The target is the thiamine-phosphate synthase ThiN domain-containing protein from Candidatus Marsarchaeota.

Target sequence: MRPPCEVMVKKFLPAVRALVAHALKEEGLEQEKIARMVGVTQAMVSYYLAKKKDGFITSLARFGLSEEEISSMVSELKGAAKASEVYATELLYSYWRTTASSGGACELHRAISGDLTNCDLCMRVMVNRETEKERRKVINAVKEAAQILEASPIFGELIPEVYSNIVYCIENPRSEEDVAAIPGRIIKLKGKAKALMNPEFGASKHLARLVLALRSKNAWVRAALNTRFEPLYLEALKQFVKQVVFLKSYESQDQMFSQLKQLTLEPPIAIVVDPGSKGYEPNIYIVGVEPVELANIAVSASTLWKHRVSGF

Starting minibinder: MRLRRAEDLRFLGSPDEAAEEFIQYARDFFQEFRRRGSLRTAARRRDLQEVSLLFLRKVDEKRRR

Modelled complex:
């Protein structure tokens, strides 16, 4: 018996690990840290880095992936690996299942087995029923992130006049319908943050569009949350997030989204500051891989901010 | 990786020293969350909230003469 998982382990996984290792090295990470993140020895990382990326890209192309799909997958996996080992592993397996259920592994599976003429086993056993499971996990993460904001006695002070939201997309989102958010946003109620409705896909337009625009050059971005702009709150956020980018002044939302499409951000998290414009209040956007991490950072920074403003 | 419990954080120093202790705890929490994922840290969400409140109370006490 030669199951499709042998193709995953022997062909798909090594090529993915190699390309993610190259991407992490380009960010300046040490080989020992890269090895822990991609789940191999440092000697194996050295081996991957000594080889050209072209060979690994060619290996993945045999699974039916375009260079653009490979680049997007590697970028998302790099971001996930920097955020959470468990999350990165889950995402990797999701990419494998999607590839295999689409028939992408069939050529290599037949080549290994030799006797599997006209076999479509990968497609039959790897049916992508995981799409519903993935959408449920996305919903649950947004709900947990909202609960973290609601539990804070302080975060309500940082909700802008347009209210806050938390968004999280599935892997490879195609539209705003693939982005979950809080319907009716997160409001300030009796001094605290409150989400009055359960998360739903397609429940955000502006913040979902921001995530999708950022993904043009940053496929690792899957989550965002917004707060009102406060200089001391931004300083508190900098204790937990090193990367801060200020948008240039703009006169229309289209100009703002054009800037977002052109941004290059380093995974796994960034702060994007909207300075506002005529009729648009300033906002802070915390963007990243996973919404619960963003909510925890937002609340921890609000605690530090409260301490500092209370000291006047 | 083990994270300090809320009951083990004392915030005994000056307000600035207490703030540094809180910042380090939060950074350690975020590293643990990143490593283990959200399922394991759901039980620890209460701990971060408790530490946050303790920090604010201790600093407020130090600022009162």
């Amino acid at each position: 018996m030669r199951p499709p998982c042998e193709v995953m382990v022997k062909k798909f996984l090594p090529a993915v690990r190699a390309l993610v290792a190259h991407a992490l090295k380009e960010e300046g990470l040490e080989q020992e840290k890269i090895a822990r993140m991609v789940g191999v020895t440092q000697a194996m990382v050295s081996y991957y880095l000594a080889k050209k990326k072209d060979g690994f890209i060619t290996s993945l192309a045999r699974f039916g992936l375009s260079e653009e799909e490979i680049s997007s997958m590697v970028s998302e996996l790099k971001g996930a690996a920097k955020a959470s080992e468990v999350y990165a592993t889950e995402l990797l397996y999701s990419y494998w299942r999607t590839t295999a259920s689409s028939g992408g592994a069939c050529e290599l599976h037949r080549a290994i087995s030799g006797d599997l003429t006209n076999c479509d086993l990968c497609m039959r056993v790897m049916v992508n029923r995981e799409t519903e499971k993935e959408r449920r996990k996305v919903i649950n993460a947004v709900k947990e992130a909202a609960q973290i904001l609601e539990a804070s006695p302080i975060f309500g002070e940082l909700i802008p006049e347009v209210y806050s939201n938390i968004v999280y997309c599935i892997e490879n989102p195609r539209s705003e319908e693939d982005v979950a958010a809080i319907p009716g946003r997160i409001i300030k109620l009796k001094g605290k943050a409150k989400a009055l409705m359960n998360p739903e896909f397609g429940a955000s337009k502006h913040l979902a569009r921001l995530v999708l625009a950022l993904r043009s050059k940053n496929a690792w971005v899957r989550a965002a949350l917004n707060t009102r702009f406060e200089p001391l709150y931004l300083e508190a956020l900098k204790q937990f997030v090193k990367q801060v980018v200020f948008l240039k002044s703009y006169e229309s939302q289209d100009q703002m989204f054009s800037q977002l499409k052109q941004l290059t951000l380093e995974p796994p998290i960034a702060i994007v500051v909207d300075p506002g414009s005529k009729g648009y209040e300033p906002n802070i956007y915390i963007v990243g891989v996973e919404p619960v991490e963003l909510a925890n950072i937002a609340v921890s920074a609000s605690t530090l901010w409260k301490h500092r403003v209370s000291g006047f | 990786m083990r994270l300090r419990r809320a009951e083990d954080l004392r915030f005994l120093g000056s307000p600035d020293e207490a703030a540094e202790e809180f910042i380090q705890y939060a950074r350690d929490f975020f590293q643990e969350f990143r490593r283990r994922g959200s399922l394991r840290t759901a039980a620890r969400r209460r701990d971060l909230q408790e530490v946050s409140l303790l920090f604010l109370r201790k600093v407020d006490e130090k600022r009162r003469r």

The structures and binding effects described here are plausible, but all are computed predictions rather than measurements.

## F30L

The binder's Phe30, in its first helix, rests against the target's Phe240, Asn296 and Ile297. Is the F30L variant predicted to be worse at binding than the starting design?

No, they're comparable. Leucine reaches the same residues, which suggests that a smaller hydrophobic side chain can do this job. The starting sequence remains our working design.

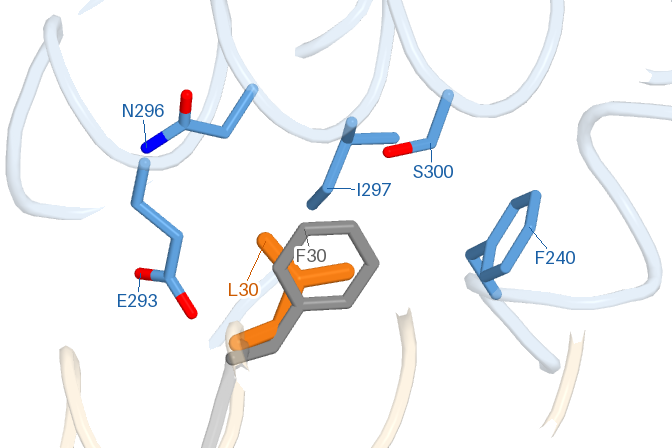
F30L with target residues Phe240, Asn296 and Ile297, showing the old side chain in gray, the new one in orange and the target in blue. Throughout, dashed lines are the polar contacts of just the one model drawn; the text follows the consensus of the predictions, so the two can differ.

## F22Y and F30L

Now pair that change with F22Y, which adds a hydroxyl to a binder ring lying against the target's Ser300 and Thr303. Does the pair cost us anything in predicted binding?

Yes, a great deal, and we keep neither change. The binder can no longer be placed reliably on the target. Altering both rings together may disturb the fit of the first helix, but we cannot blame tyrosine alone.

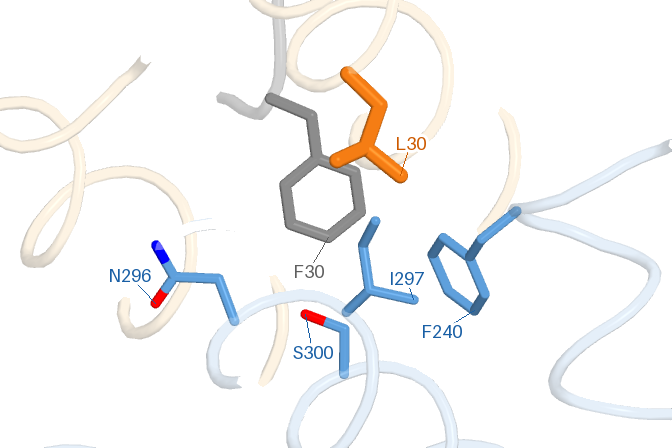
F30L with the target's Phe240, Asn296, Ile297 and Ser300.

## V59T

In the binder's second helix, Val59 touches the target's His307. Can you tell me whether the V59T variant should bind less or more avidly than the working design?

More avidly, by prediction, so we carry V59T forward. Threonine is shaped much like valine and keeps the contact while adding a hydrogen bond to His307, a likely source of the gain. The backbone of the binder's Pro15 now bonds to that histidine too.

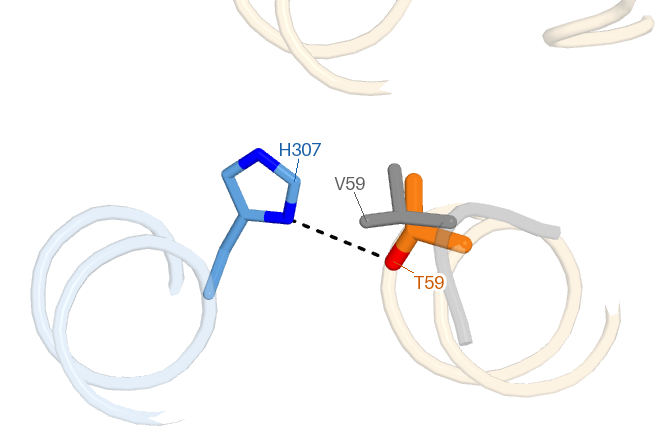
V59T with the target's His307.

## A26Q

The binder's Ala26 sits against the target's Phe240. After A26Q, do we expect it to bind more or less avidly?

Far less avidly, the prediction suggests, and alanine stays. No dependable bound arrangement emerges. Probably a long, polar glutamine cannot fit where a methyl group meets the target's aromatic ring.

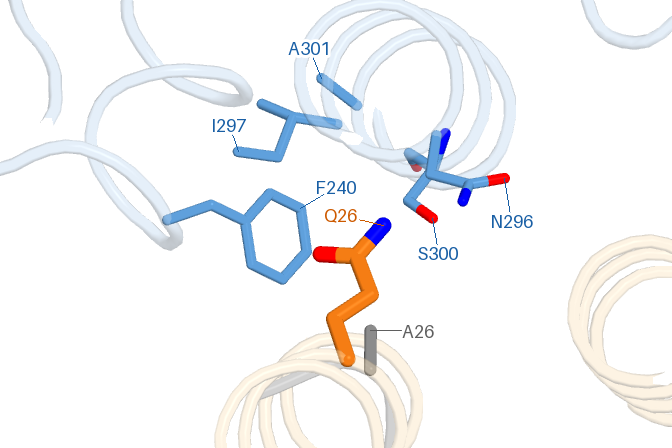
A26Q laid onto the earlier design's pose, with the target's Phe240, Ile297 and Ser300.

## I23L and A42L

The binder's Ile23 nestles against the target's Gln239, Phe240 and Leu304, while its Ala42, in the second helix, makes no lasting contact. True or false: with I23L and A42L, predicted binding is less tight than in the working design.

True, and by a wide margin, so both are dropped. With no trustworthy complex to inspect, we cannot tell whether the trouble is the shifted branch at position 23, the added bulk at 42, or both.

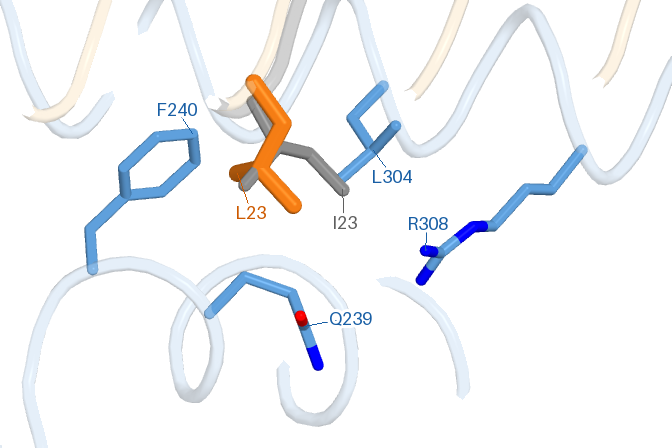
I23L with the target's Gln239, Phe240, Leu304 and Arg308.

## R27L and F33V

The binder's Arg27 hydrogen-bonds to the target's Gln239 and leans on Phe240. Further along the binder's helix, Phe33 meets the target's Val292 and Glu293. How would you tag the predicted binding of R27L with F33V: better, worse or tie?

Tie, so the working design stands. Leu27 still meets Phe240 but gives up the hydrogen bonds, and Val33 makes no steady contact. Those bonds and the ring's contacts seem dispensable, at least in this combination.

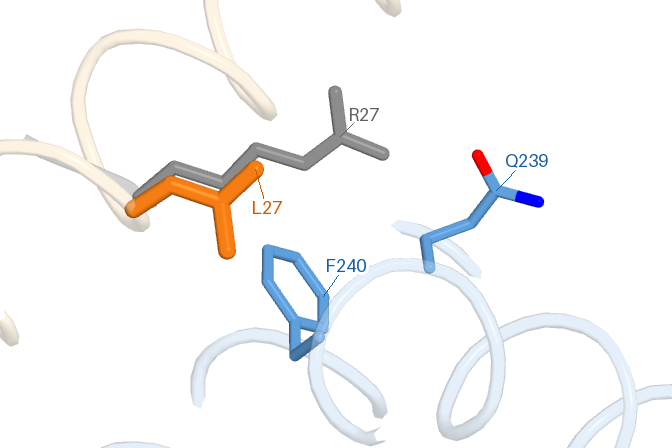
R27L with the target's Gln239 and Phe240.

## F22Y

Return to the binder's Phe22, against the target's Ser300 and Thr303. Is F22Y on its own predicted to bind worse than the working design?

No, they're about level, and we retain phenylalanine. Tyrosine preserves the contacts and adds a hydrogen bond to Ser300, while the binder's Arg63 loses one to the target's His307, perhaps an even trade. The earlier loss with F30L may therefore reflect the combination, although that design also lacks V59T.

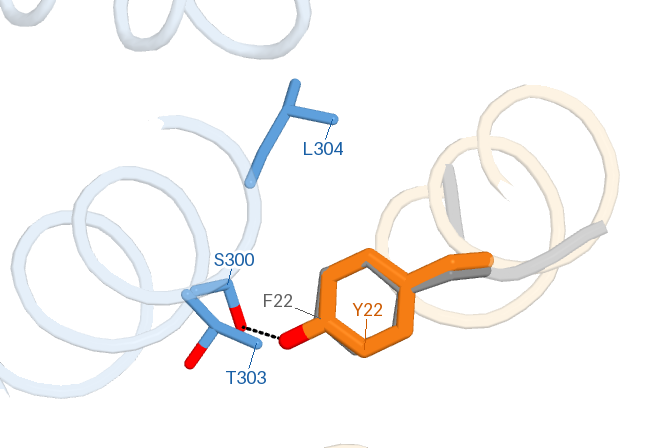
F22Y with the target's Ser300, Thr303 and Leu304.

## F29Y and F33N

The binder's Phe29 only grazes the target's Asn296, whereas its Phe33 lies against the target's Val292 and Glu293. Do F29Y and F33N together cost us any binding?

Yes, predicted binding falls, and we leave both behind. Tyr29 still grazes Asn296, and Asn33 just brushes the target's Glu290. The small, polar asparagine is the more drastic substitution and the likelier cause, though this design does not separate the two.

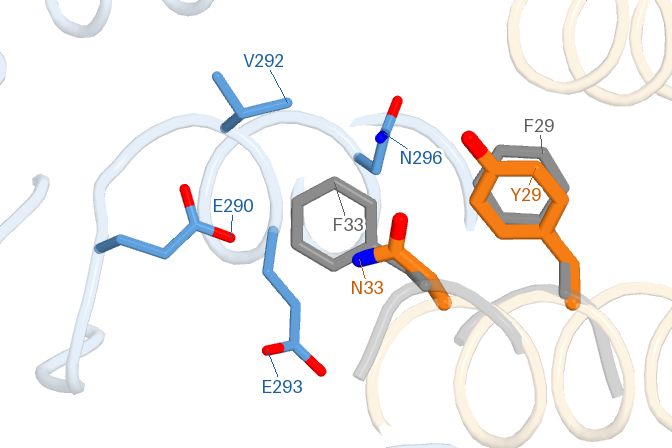
F33N and F29Y with the target's Glu290, Val292, Glu293 and Asn296.

## F33K

The binder's Phe33 meets the target's Val292 and Glu293 in an acidic neighborhood, and F33K puts a positive charge there. Would you say this variant binds less or more avidly than the working design?

Much less avidly, as computed, so Phe33 stays. Lysine forms a salt bridge with the target's Glu290, but the ring's contacts disappear. The binder's Phe30 and Arg34 also lose touch with the target's Ser300 and Pro268, respectively. Perhaps the salt bridge cannot repay the cost of drawing charged groups out of water.

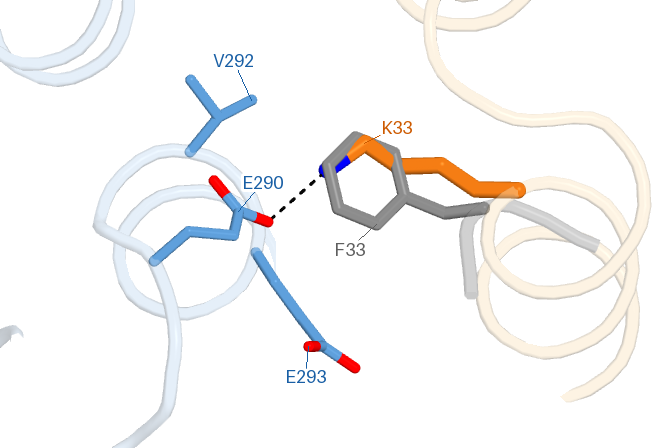
F33K with the target's Glu290, Val292 and Glu293.

## F22Y and L48Q

Leu48, in the binder's second helix, contacts the target's Asn296, and the binder's Phe22 covers the target's Ser300 and Thr303. After F22Y and L48Q, is modelled binding more or less avid?

Far less avid, it seems, with no convincing placement of the binder, and neither change is kept. Since F22Y alone is tolerated in this working design, suspicion falls on L48Q or its pairing with tyrosine. Leucine may supply hydrophobic packing that glutamine cannot.

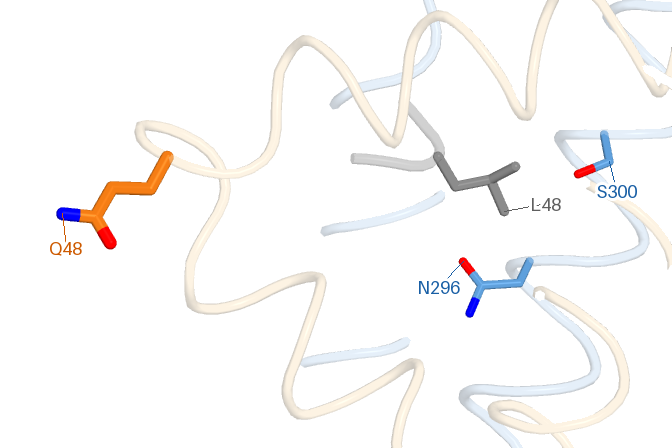
L48Q laid onto the earlier design's pose, with the target's Asn296 and Ser300.

## F22T

F22T replaces the binder's ring over the target's Ser300 and Thr303 with a short, hydroxyl-bearing side chain. True or false: this variant is expected to bind less tightly than the working design.

True, much less tightly, and we discard it. Where the binder sits becomes uncertain. Tyrosine is tolerated here and threonine is not, so the position probably needs a large ring's surface, even opposite polar residues.

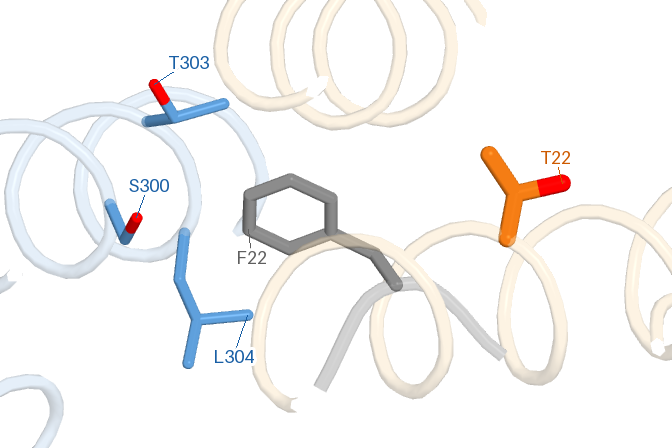
F22T laid onto the earlier design's pose, with the target's Ser300, Thr303 and Leu304.

## I23L and R45N

In the working design, Ile23 meets the target's Gln239, Phe240 and Leu304, and Arg45, in the binder's second helix, rests on the target's Ile148. Which tag fits I23L with R45N: better, worse or tie?

Worse in predicted binding, so neither goes forward. Asn45 keeps the Ile148 contact and hydrogen-bonds to the target's Glu144 and Asn296, but Leu23 no longer reaches Leu304. Both designs containing I23L lose ground, hinting that isoleucine's shape matters, though neither isolates it and losing arginine's charge could also count.

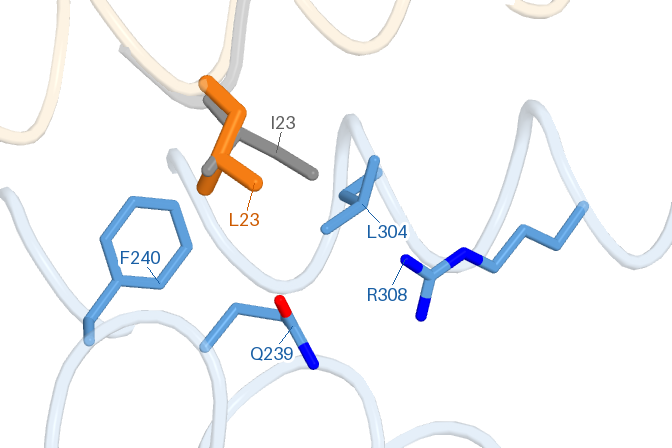
I23L with the target's Gln239, Phe240, Leu304 and Arg308.

## L39R and S52N

In the binder's second helix, Leu39 has no regular partner on the target, and Ser52 scarcely reaches the target's Thr303. Is the design with L39R and S52N predicted to bind worse than the working design?

No, it's better, and both changes are adopted. Asn52 settles against Thr303 and hydrogen-bonds to it and to the target's Ser300, while Arg39 makes no stable contact. The binder's Phe22 and Leu56 also gain contacts with the target's Leu304 and Pro153, respectively, although its Phe30 and Arg63 lose some. Asparagine's longer reach toward the target's hydroxyls is a plausible explanation, but L39R may contribute.

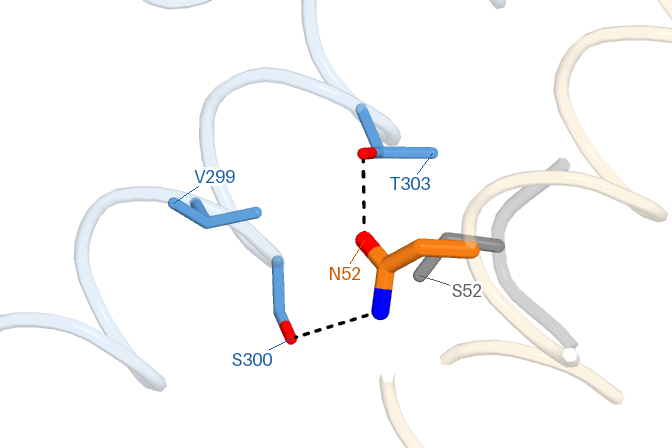
S52N with the target's Val299, Ser300 and Thr303.

## F33I

The binder's Phe33 now touches the target's Glu290, Val292 and Glu293. Does F33I cost us anything in binding?

No, predicted binding holds, though without a gain we keep phenylalanine. Isoleucine makes no steady contact, much like valine before it. Lost ring contacts therefore cannot by themselves explain the lysine and asparagine results; the position may simply prefer a nonpolar side chain.

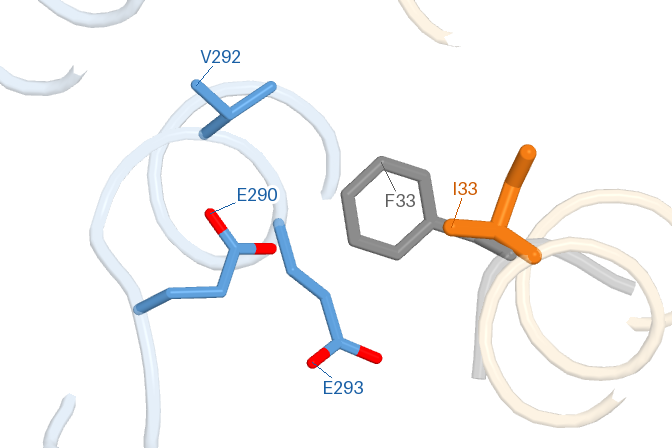
F33I with the target's Glu290, Val292 and Glu293.

## A18M

Ala18, early in the binder's first helix, has no consistent contact with the target. May I ask whether you expect the A18M variant to bind less or more avidly than the working design?

More avidly, according to the prediction, and A18M joins the working design. Methionine reaches the target's His307, and the binder's Thr59 and Lys62 gain contacts with the target's Phe312. The long, flexible side chain probably spans a gap that alanine leaves open.

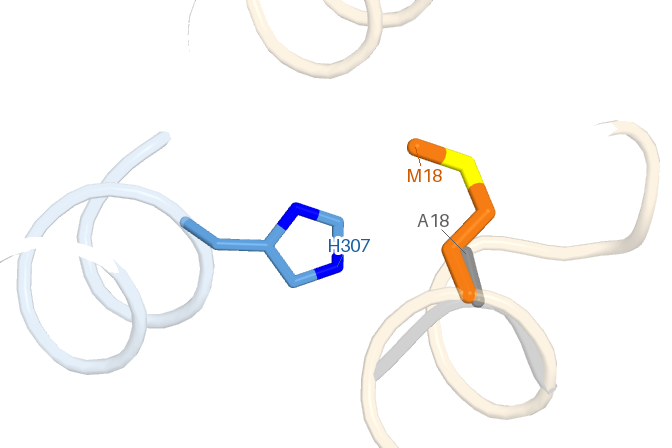
A18M with the target's His307.

## F29Y and Q31E

In the binder's first helix, Phe29 skims the target's Asn296, and Gln31 has no steady partner. After F29Y and Q31E, does the binder hold the target more or less avidly?

Apparently neither: predicted binding looks unchanged, and we take up neither change. Tyr29 still skims Asn296 and Glu31 finds no lasting contact, as suits peripheral positions. This strengthens the suspicion that F33N causes the loss when paired with F29Y.

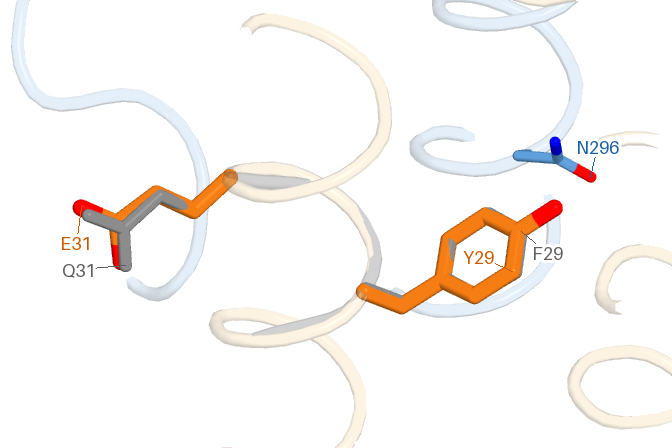
F29Y and Q31E with the target's Asn296.

## What does this target want?

The best design overall carries A18M, L39R, S52N and V59T, and is predicted to bind far better than the start, with a confidently modelled interface.

Final sequence: MRLRRAEDLRFLGSPDEMAEEFIQYARDFFQEFRRRGSRRTAARRRDLQEVNLLFLRKTDEKRRR

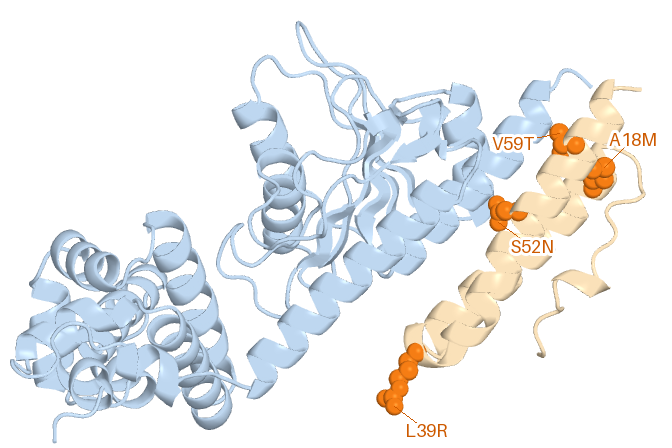
The whole final complex, with the target in pale blue, the binder in pale orange and the side chains that differ from the start as orange spheres.

The predictions favor a hydrophobic face on the binder's first helix: an aromatic ring at 22 over the target's Ser300, Thr303 and Leu304, then probably isoleucine at 23, a small residue at 26, and phenylalanine or leucine at 30, all three around the target's Phe240. Binder position 33 does best when nonpolar, but needs no ring.

On the second helix, they favor keeping Leu48 and placing compact hydrogen-bonding groups where they reach a partner: Thr59 at the target's His307 and, probably, Asn52 at the target's Ser300 and Thr303. The binder's Met18 adds a long nonpolar contact with that same histidine. Its Leu53, Phe55 and Leu56 extend the interface, and its Arg34 and Arg45 form salt bridges with the target's Glu293 and Glu144, though none of these five is tested alone.

The predictions argue against a long polar side chain at binder position 26, a short one at 22, and polar replacements at 33 and probably 48. They also advise caution in combining changes that each look harmless, and in trading away hydrophobic fit for a new hydrogen bond or salt bridge.